# Tuning an antibody against a ubiquitin Mut7-C domain-containing protein

The target was a ubiquitin Mut7-C domain-containing protein from Thermosediminibacteraceae.

Target sequence: MTKFIGHGMLEIYSKELHIAGEEKLSNVVRFLNIPENLQEHIVFIKGGKTLNDDDLIKDEDEVHFYIVPFGG

Starting antibody Fv, with heavy (HC) and light (LC) chains each numbered sequentially: VH: DVQLVESGGGLVQPGGSRKLSCAASGFTFSDYSMHWVRQAPEMGLEWVAYIRKDGNYKYYGDTVKGRFTISRDNPKNTLFLQMTSLRSEDTAMYYCARVENTPDRPIYQLLYWGQGTSVTVSS VL: NIMLTQSPSSLAVSAGERVTMSCKSTQSVFLAKKNKHLLAWYQQKPGQSPKLLIYWASTRDSGVPDRFTGSGSGTDFTLTINSVQPEDLAVYYCHQNLIGSTFGGGTKLEIK

In silico complex, binder last:
């Protein structure tokens, strides 16, 4: 299972997903049910590094996500 | 010209409450996210709170979470900080600051600051 | 949250000298979507509000003199003032907005 761990107000969107092989972050984010107006203000982090939309997510990954406190 | 003017500071007793205001002018207030930042006497800067331009998302520093509430009244061009359960370590100059993040200037930083309002928590 | 440690806490130099100060973060402040480090430097002169000097680690804000140079990457960042002027007397803070919003403890610059 791939773990998606939300922080702060995003905790309620935390979820475990099964990923067969590899998937782009942008494709996987759709399954987290995060409101669209929030998604532009979220950073995803794996292994201490921020991710792009095109970065690949595999099963067993641990991905953290945070609201950027300067969105606008 | 962009102006941010804080008010509402003063002397308050421990455990008390205080509501700070930040009046904005010279720009479209509802287009900008805002922060409160504080500075205790002879100390460094400490981030206090953030509110998104639409007022729907708010974030707090760990030292104030649960005690302070940031809010905004966009029609009145005003930002607020409601402080409760005040402690002596909350004594500081409180600044409001505007986030600069537009297509022309994607800075993600606090470009404009007010002059601050002083809060003293003392018996 | 990402914490920032600045050094030295203070220093004093003569006008015209070159000054270097350090900011170190507990983890990377790199924002991959922008391909830049979300690290800024602020100047606070005595009795004044903070003023933005440098954003994205190395970009000077409008009106900031060329003598101010930001550099660094990953977790290690530097502000350099190539020829210090009397009006540069201030405390300098680094700041990150990637995870939380935190300031370093500041570096106080005095001019002899």
């Amino acid at each position: 299972m791939t773990k998606f761990i939300g922080h702060g107000m995003l905790e309620i969107y935390s979820k475990e997903l099964h990923i067969a092989g590899e998937e782009k972050l942008s494709n996987v984010v759709r399954f987290l049910n995060i409101p669209e107006n929030l998604q532009e203000h979220i950073v995803f982090i794996k292994g201490g590094k921020t991710l792009n939309d095109d970065d690949l997510i595999k099963d067993e990954d641990e991905v953290h996500f945070y609201i950027v406190p300067f969105g606008g | 010209d962009v102006q941010l003017v804080e008010s509402g500071g003063g002397l308050v007793q421990p455990g008390g409450s205080r509501k700070l205001s930040c009046a904005a002018s010279g720009f479209t207030f509802s287009d900008y996210s805002m922060h409160w930042v504080r500075q205790a006497p002879e100390m460094g800067l400490e981030w206090v709170a953030y509110i998104r331009k639409d007022g729907n998302y708010k974030y707090y520093g760990d030292t104030v979470k649960g005690r302070f509430t940031i809010s905004r009244d966009n029609p009145k061009n005003t930002l607020f900080l409601q402080m409760t359960s005040l402690r002596s370590e909350d004594t500081a100059m409180y600044y409001c600051a505007r986030v600069e993040n537009t297509p022309d200037r994607p800075i993600y930083q606090l470009l404009y600051w007010g002059q601050g309002t002083s809060v003293t928590v003392s018996s | 949250n990402i914490m920032l440690t600045q050094s030295p806490s203070s220093l004093a130099v003569s006008a015209g000298e070159r000054v270097t100060m350090s900011c170190k973060s507990t983890q990377s402040v790199f924002l991959a979507k922008k391909n830049k480090h979300l690290l800024a430097w602020y100047q606070q002169k005595p009795g004044q509000s903070p003023k933005l000097l440098i954003y994205w680690a190395s970009t000077r804000d409008s009106g900031v003199p060329d003598r101010f140079t930001g550099s660094g990457s990953g977790t290690d960042f530097t502000l350099t003032i190539n020829s210090v002027q009397p009006e540069d007397l201030a405390v300098y803070y680094c700041h990150q907005n990637l995870i939380g919003s935190t300031f370093g403890g500041g570096t106080k610059l005095e001019i002899k």

All structures and outcomes here were computed rather than measured.

## Trial 1: LC position 99

Carrying I to Y at LC position 99, the binder formed a far weaker predicted interaction than the starting baseline. This CDR-L3 isoleucine had rested against target I45 and Y66. The mutant could not be placed reliably, leaving no contacts to explain the loss.

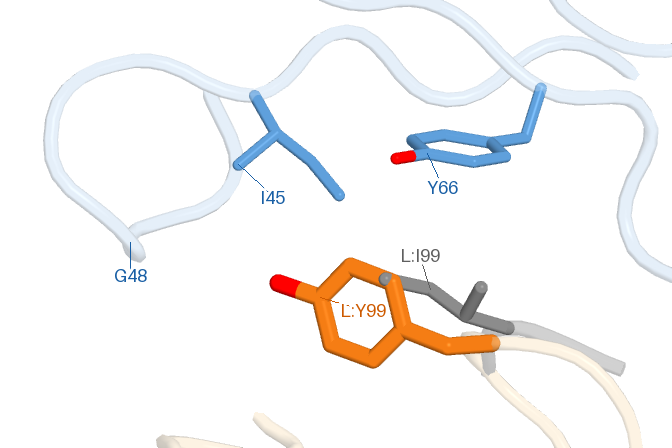
I to Y at LC position 99 beside target I45, G48 and Y66, with the old side chain gray, the new orange and the target blue. Here and below, any dashes link polar atoms that lie close in one sampled model; the text counts only contacts that most of the models share.

## Trial 2: LC positions 38 and 100

In this binder, L to S at LC position 38 and G to F at LC position 100 reduced predicted binding. The CDR-L1 leucine had contacted target F70, while the CDR-L3 glycine grazed P69. The new pose was uncertain, so lost hydrophobic contact and crowding were only possible explanations.

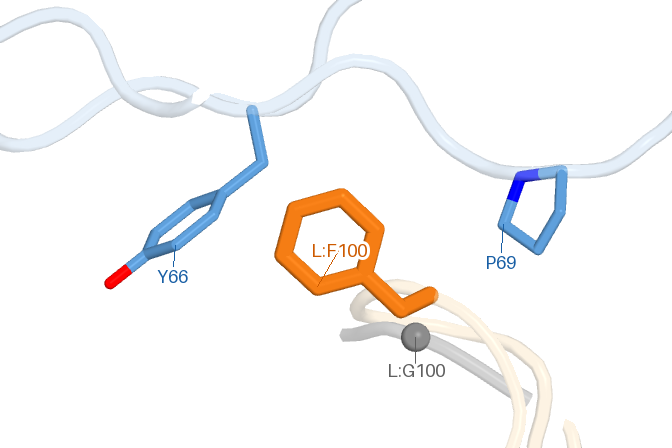
G to F at LC position 100, with target Y66 and P69.

## Trial 3: HC position 59, LC position 97

With Y to H at HC position 59 and N to Y at LC position 97, the binder's modelled hold was essentially unchanged. The CDR-H2 histidine kept target I67 and exchanged M9 for P69, while the CDR-L3 tyrosine retained F70. New packing elsewhere may have offset lost hydrogen bonds to target P69 and G71. The starting design remained the baseline.

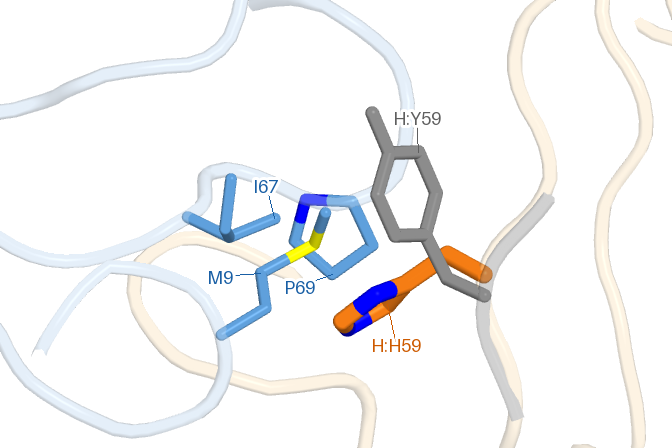
Y to H at HC position 59, old binder overlaid on the new pose, with target M9, I67 and P69.

## Trial 4: HC positions 33 and 52

The model said S to T at HC position 33 and R to I at HC position 52 strengthened the interface. The CDR-H1 threonine preserved a hydrogen bond to the target's G71 backbone. The CDR-H2 isoleucine gave up arginine's bond to target N37 but still lay against H41.

Nearby, HC K53 gained a salt bridge to target E40, and HC Y50 bonded to the target's I67 backbone, suggesting a better-seated loop. Both mutations entered the baseline, their separate contributions unknown.

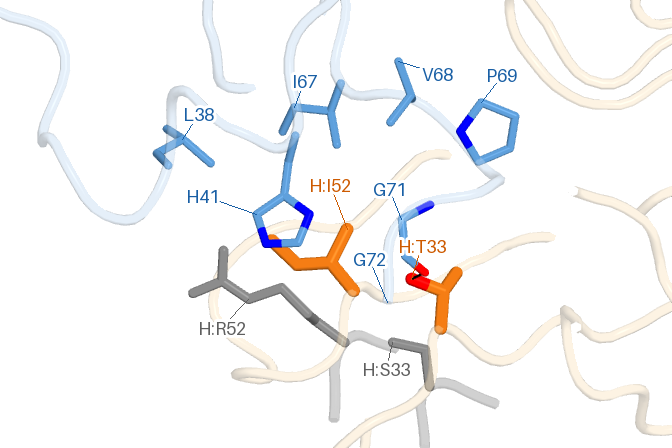
S to T at HC position 33 and R to I at 52, with target H41, I67 and G71.

## Trial 5: HC positions 33 and 50, LC position 100

Against the baseline, the variant with T to I at HC position 33, Y to Q at HC position 50 and G to L at LC position 100 was predicted to bind far more weakly. No dependable pose emerged. Isoleucine lacked threonine's hydrogen-bonding hydroxyl, and glutamine lacked the CDR-H2 ring that had covered target I67 through P69. Either could have mattered, as could leucine's bulk near P69.

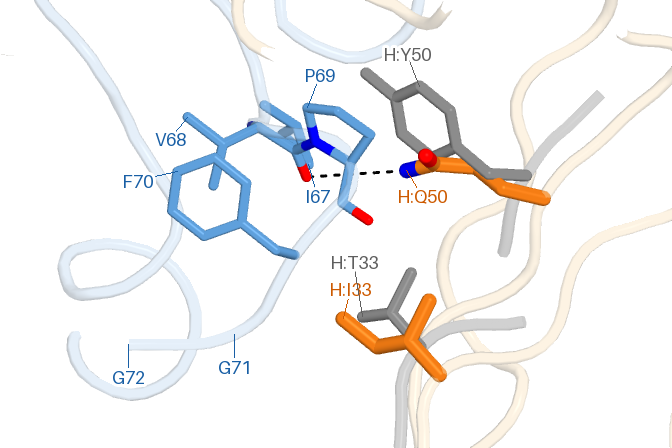
T to I at HC position 33 and Y to Q at 50, with target I67 through G72.

## Trial 6: HC position 54, LC positions 38 and 99

The variant with D to V at HC position 54, L to I at LC position 38 and I to Y at LC position 99 was about equal to the baseline in predicted binding. The CDR-H2 valine met target N37 and H41, isoleucine kept F70, and tyrosine held I45 but lost Y66. Tyrosine could therefore fit in this setting, perhaps with its companions offsetting a cost. None was kept.

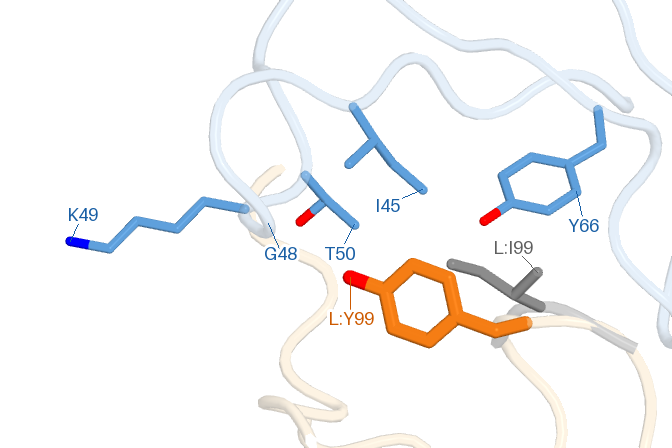
I to Y at LC position 99, with target I45, T50 and Y66.

## Trial 7: HC position 99, LC positions 28 and 99

Carrying V to A at HC position 99, S to M at LC position 28 and I to L at LC position 99, the binder formed a weaker predicted interaction. The CDR-H3 alanine lost valine's contact with target F70, a plausible cause. Leucine preserved packing with target I45 and Y66, while the CDR-L1 methionine found no lasting partner.

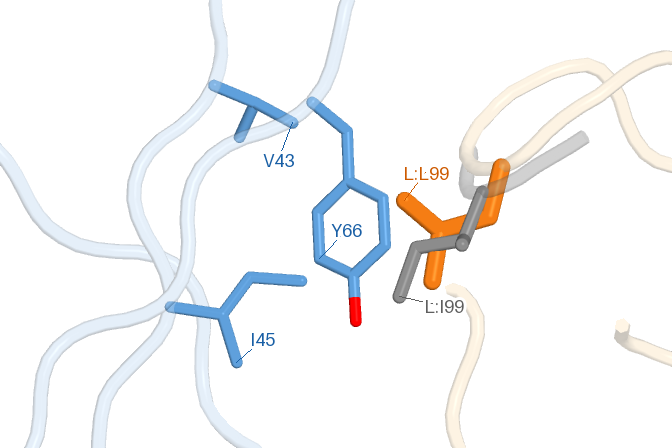
I to L at LC position 99, with target V43, I45 and Y66.

## Trial 8: HC position 31, LC positions 38 and 100

Together, D to T at HC position 31, L to V at LC position 38 and G to T at LC position 100 boosted predicted binding. The new residues only brushed target G72, F70 and P69, respectively. The benefit may have been indirect, since HC Y59 gained packing with target H7 and I67 and a hydrogen bond to the H7 backbone. All three joined the baseline.

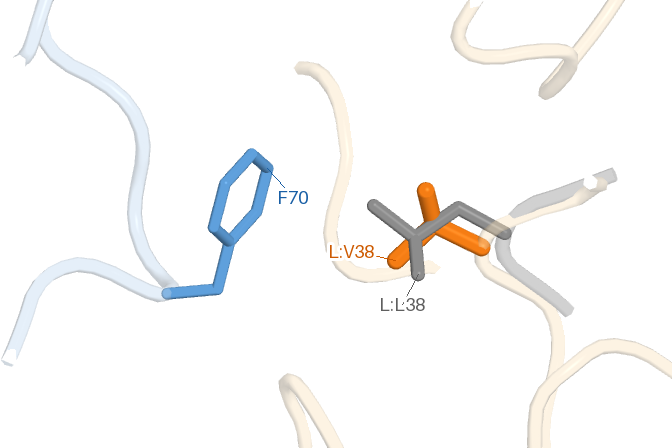
L to V at LC position 38, with target F70.

## Trial 9: LC position 100

With T to S at LC position 100, the binder's computed hold was about the same. Both small hydroxyl residues only skimmed target P69, so threonine's methyl seemed dispensable, although HC Y59 lost its packing against target H7. Threonine stayed.

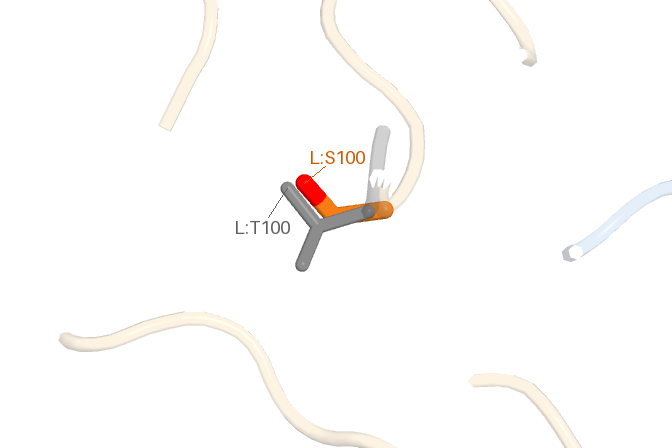
T to S at LC position 100, with no target residue near enough to draw.

## Trial 10: HC positions 50 and 58, LC position 30

The model said Y to K at HC position 50, K to L at HC position 58 and F to H at LC position 30 greatly weakened the interface. The new lysine lost tyrosine's bond to the target's I67 backbone and its packing with V68 and P69, a nonpolar stretch probably ill suited to a charge. Leucine let go of target M9, while histidine kept the CDR-L1 backbone bond to target T50.

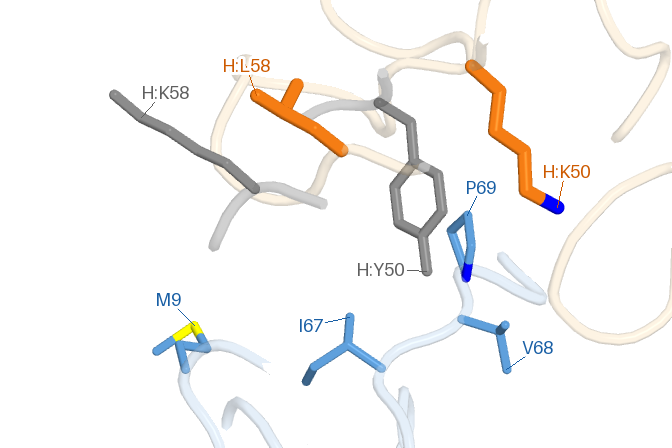
Y to K at HC position 50 and K to L at 58, with target M9 and I67 through P69.

## Trial 11: LC position 38

Against the baseline, the variant with V to L at LC position 38 was predicted to bind more weakly. Leucine engaged target F70 more fully, so the contacts did not explain the result. This isolated reversal suggested that valine had contributed in trial 8.

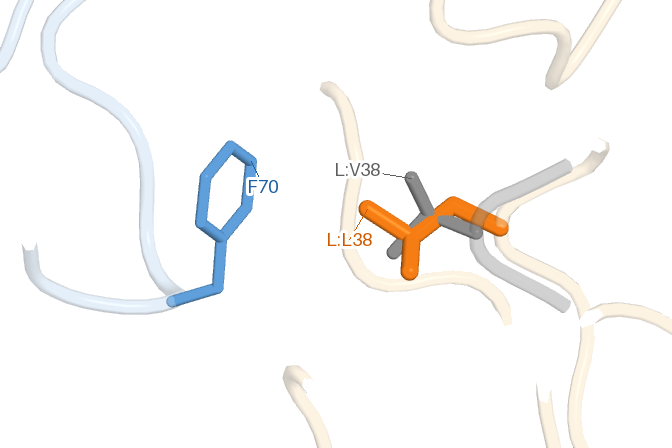
V to L at LC position 38, with target F70.

## Trial 12: HC position 59, LC positions 32 and 99

The variant with Y to D at HC position 59, A to V at LC position 32 and I to A at LC position 99 was a weaker predicted binder. Aspartate lost tyrosine's packing and hydrogen bonds with target H7 and I67, and alanine no longer reached I45. Those losses apparently outweighed gains such as valine's packing against target N52.

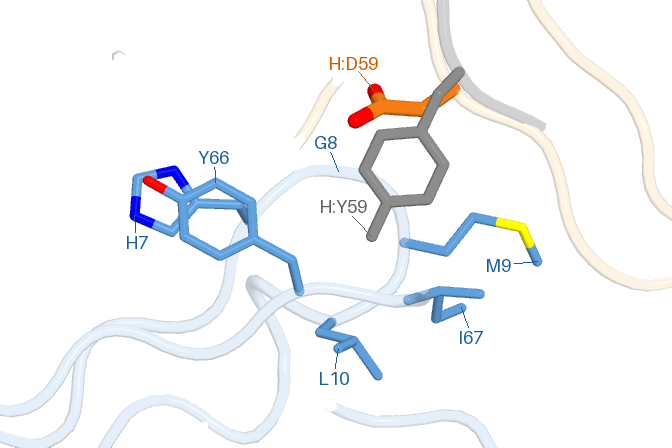
Y to D at HC position 59, with target H7 through L10, Y66 and I67.

## Trial 13: HC position 31, LC positions 31 and 32

Carrying T to M at HC position 31, L to D at LC position 31 and A to G at LC position 32, the binder formed a weaker modelled interaction. In CDR-L1, aspartate surrendered leucine's hydrophobic packing with target F70. Glycine lost the packing and backbone bond to target T50, perhaps by loosening the loop. The CDR-H1 methionine made no stable contact.

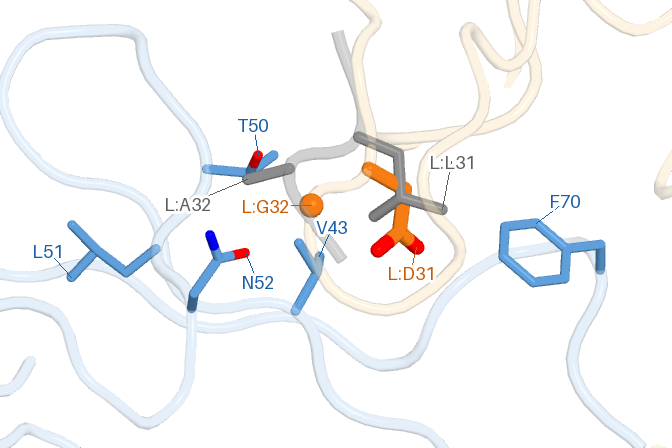
L to D at LC position 31 and A to G at 32, with target T50, N52 and F70.

## Trial 14: HC position 54

In this binder, D to V at HC position 54 boosted predicted binding. Aspartate had lacked a steady partner, whereas valine settled against target L38 and H41, a patch that apparently suited a small hydrophobic group. Neighboring HC K53 also gained packing with target H41 and a bond to the G72 backbone. Now separated from its trial 6 companions, this mutation entered the baseline.

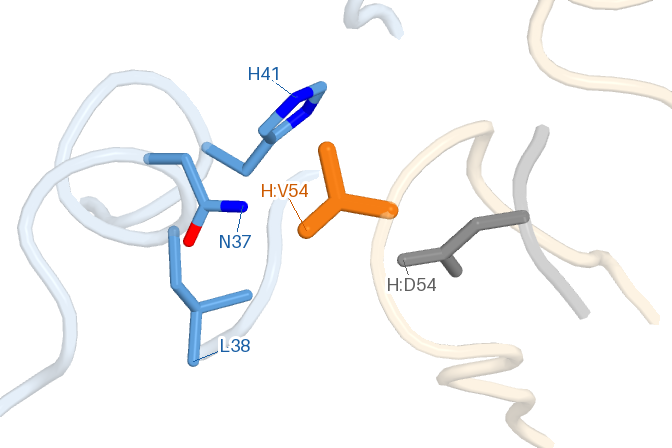
D to V at HC position 54, with target N37, L38 and H41.

## Trial 15: HC positions 56 and 101

With N to A at HC position 56 and N to L at HC position 101, the binder's predicted hold was far weaker. HC position 56 only grazed target M9 either way. In CDR-H3, leucine replaced a hydrogen bond to the target's F70 backbone with packing against F70 and G72, and HC K53 lost its G72 bond. Leaving polar backbone groups unpaired was a likely cost.

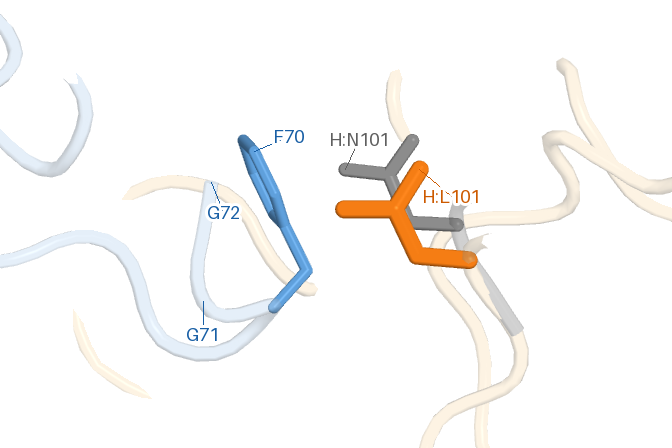
N to L at HC position 101, with target F70, G71 and G72.

## Trial 16: HC positions 35 and 50, LC position 100

The model said H to F at HC position 35, Y to I at HC position 50 and T to L at LC position 100 greatly weakened the interface. The CDR-H1 phenylalanine touched target P69 but could not reproduce histidine's bond to its backbone. Isoleucine lost the bond to target I67, and leucine still only skimmed P69. Again, hydrophobic groups seemed poor substitutes for hydrogen bonds.

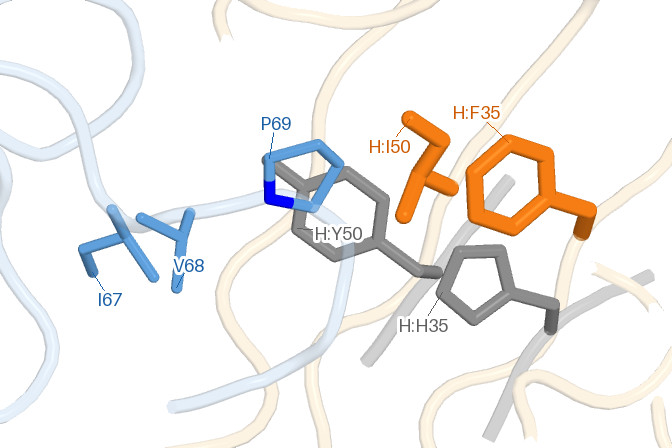
H to F at HC position 35 and Y to I at 50, with target I67, V68 and P69.

## Trial 17: HC positions 50, 56 and 108

Against the baseline, the variant with Y to T at HC position 50, N to G at HC position 56 and Y to R at HC position 108 was predicted to bind more weakly. The pose shifted, threonine retained only target P69, and glycine had no steady contact. The CDR-H3 arginine kept target F70 and bonded to the G71 backbone, apparently too little to offset bonds lost at HC positions 33, 35 and 50.

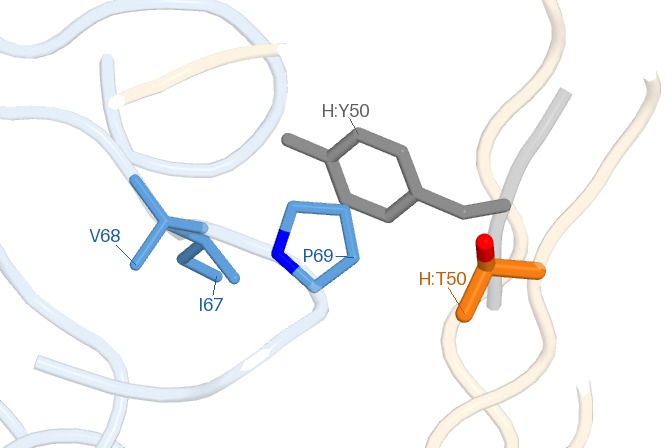
Y to T at HC position 50, with target I67, V68 and P69.

## Trial 18: HC positions 31 and 52, LC position 38

The variant with T to D at HC position 31, I to R at HC position 52 and V to L at LC position 38 was a far weaker predicted binder. Arginine left target I67 and bonded to H41 and G72, while HC K53 lost its H41 packing and G72 bond, suggesting competition between positively charged neighbors. Aspartate found no partner, and leucine, back against target F70, had already hurt alone.

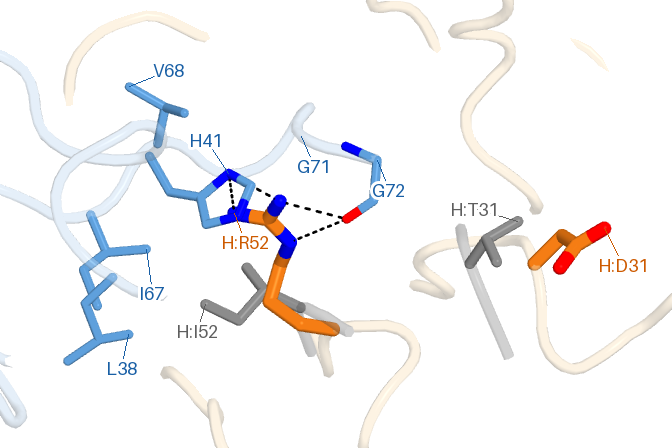
T to D at HC position 31 and I to R at 52, with target H41, I67 and G72.

## What the predictions favored

The best design came from trial 14 and was predicted to bind far better than the start. It carried HC T31, T33, I52 and V54, plus LC V38 and T100.

Final sequence: VH: DVQLVESGGGLVQPGGSRKLSCAASGFTFSTYTMHWVRQAPEMGLEWVAYIIKVGNYKYYGDTVKGRFTISRDNPKNTLFLQMTSLRSEDTAMYYCARVENTPDRPIYQLLYWGQGTSVTVSS VL: NIMLTQSPSSLAVSAGERVTMSCKSTQSVFLAKKNKHVLAWYQQKPGQSPKLLIYWASTRDSGVPDRFTGSGSGTDFTLTINSVQPEDLAVYYCHQNLITSTFGGGTKLEIK

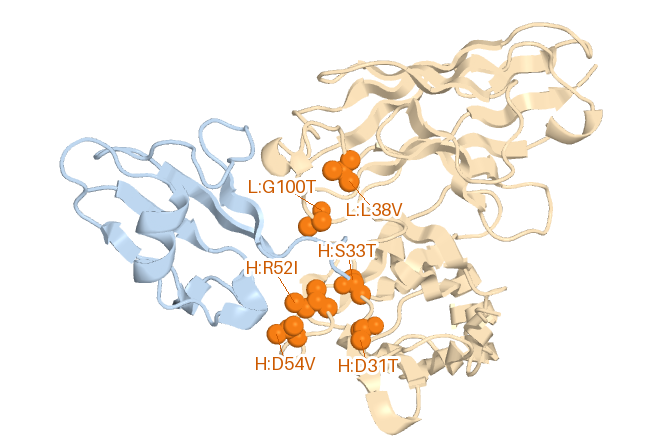
The final complex, with the target pale blue, the binder pale orange and mutated side chains as orange spheres.

The predictions favored hydrogen-bonding side chains along the target's backbone from I67 to G72, supplied by HC T33, H35, Y50, K53 and N101. Target F70 was enclosed by the nonpolar surfaces of HC V99, HC Y108 and LC L31. The target's L38 and H41 patch suited branched hydrophobic residues at HC positions 52 and 54, with HC K53 pairing with target E40.

Elsewhere, the models favored aromatic HC Y59 beside target H7, hydrophobic LC I99 against target I45 and Y66, and CDR-L1 backbone bonds to target T50 and N52. Valine beat leucine at LC position 38, and either serine or threonine served at LC position 100.

The changes to avoid, judging mostly from combined mutations, were replacing HC Y50, putting bulky residues at LC position 100, stripping nonpolar packing from HC position 99 or LC position 31, and trading hydrogen bonds to the target's I67 to G72 backbone for hydrophobic contact.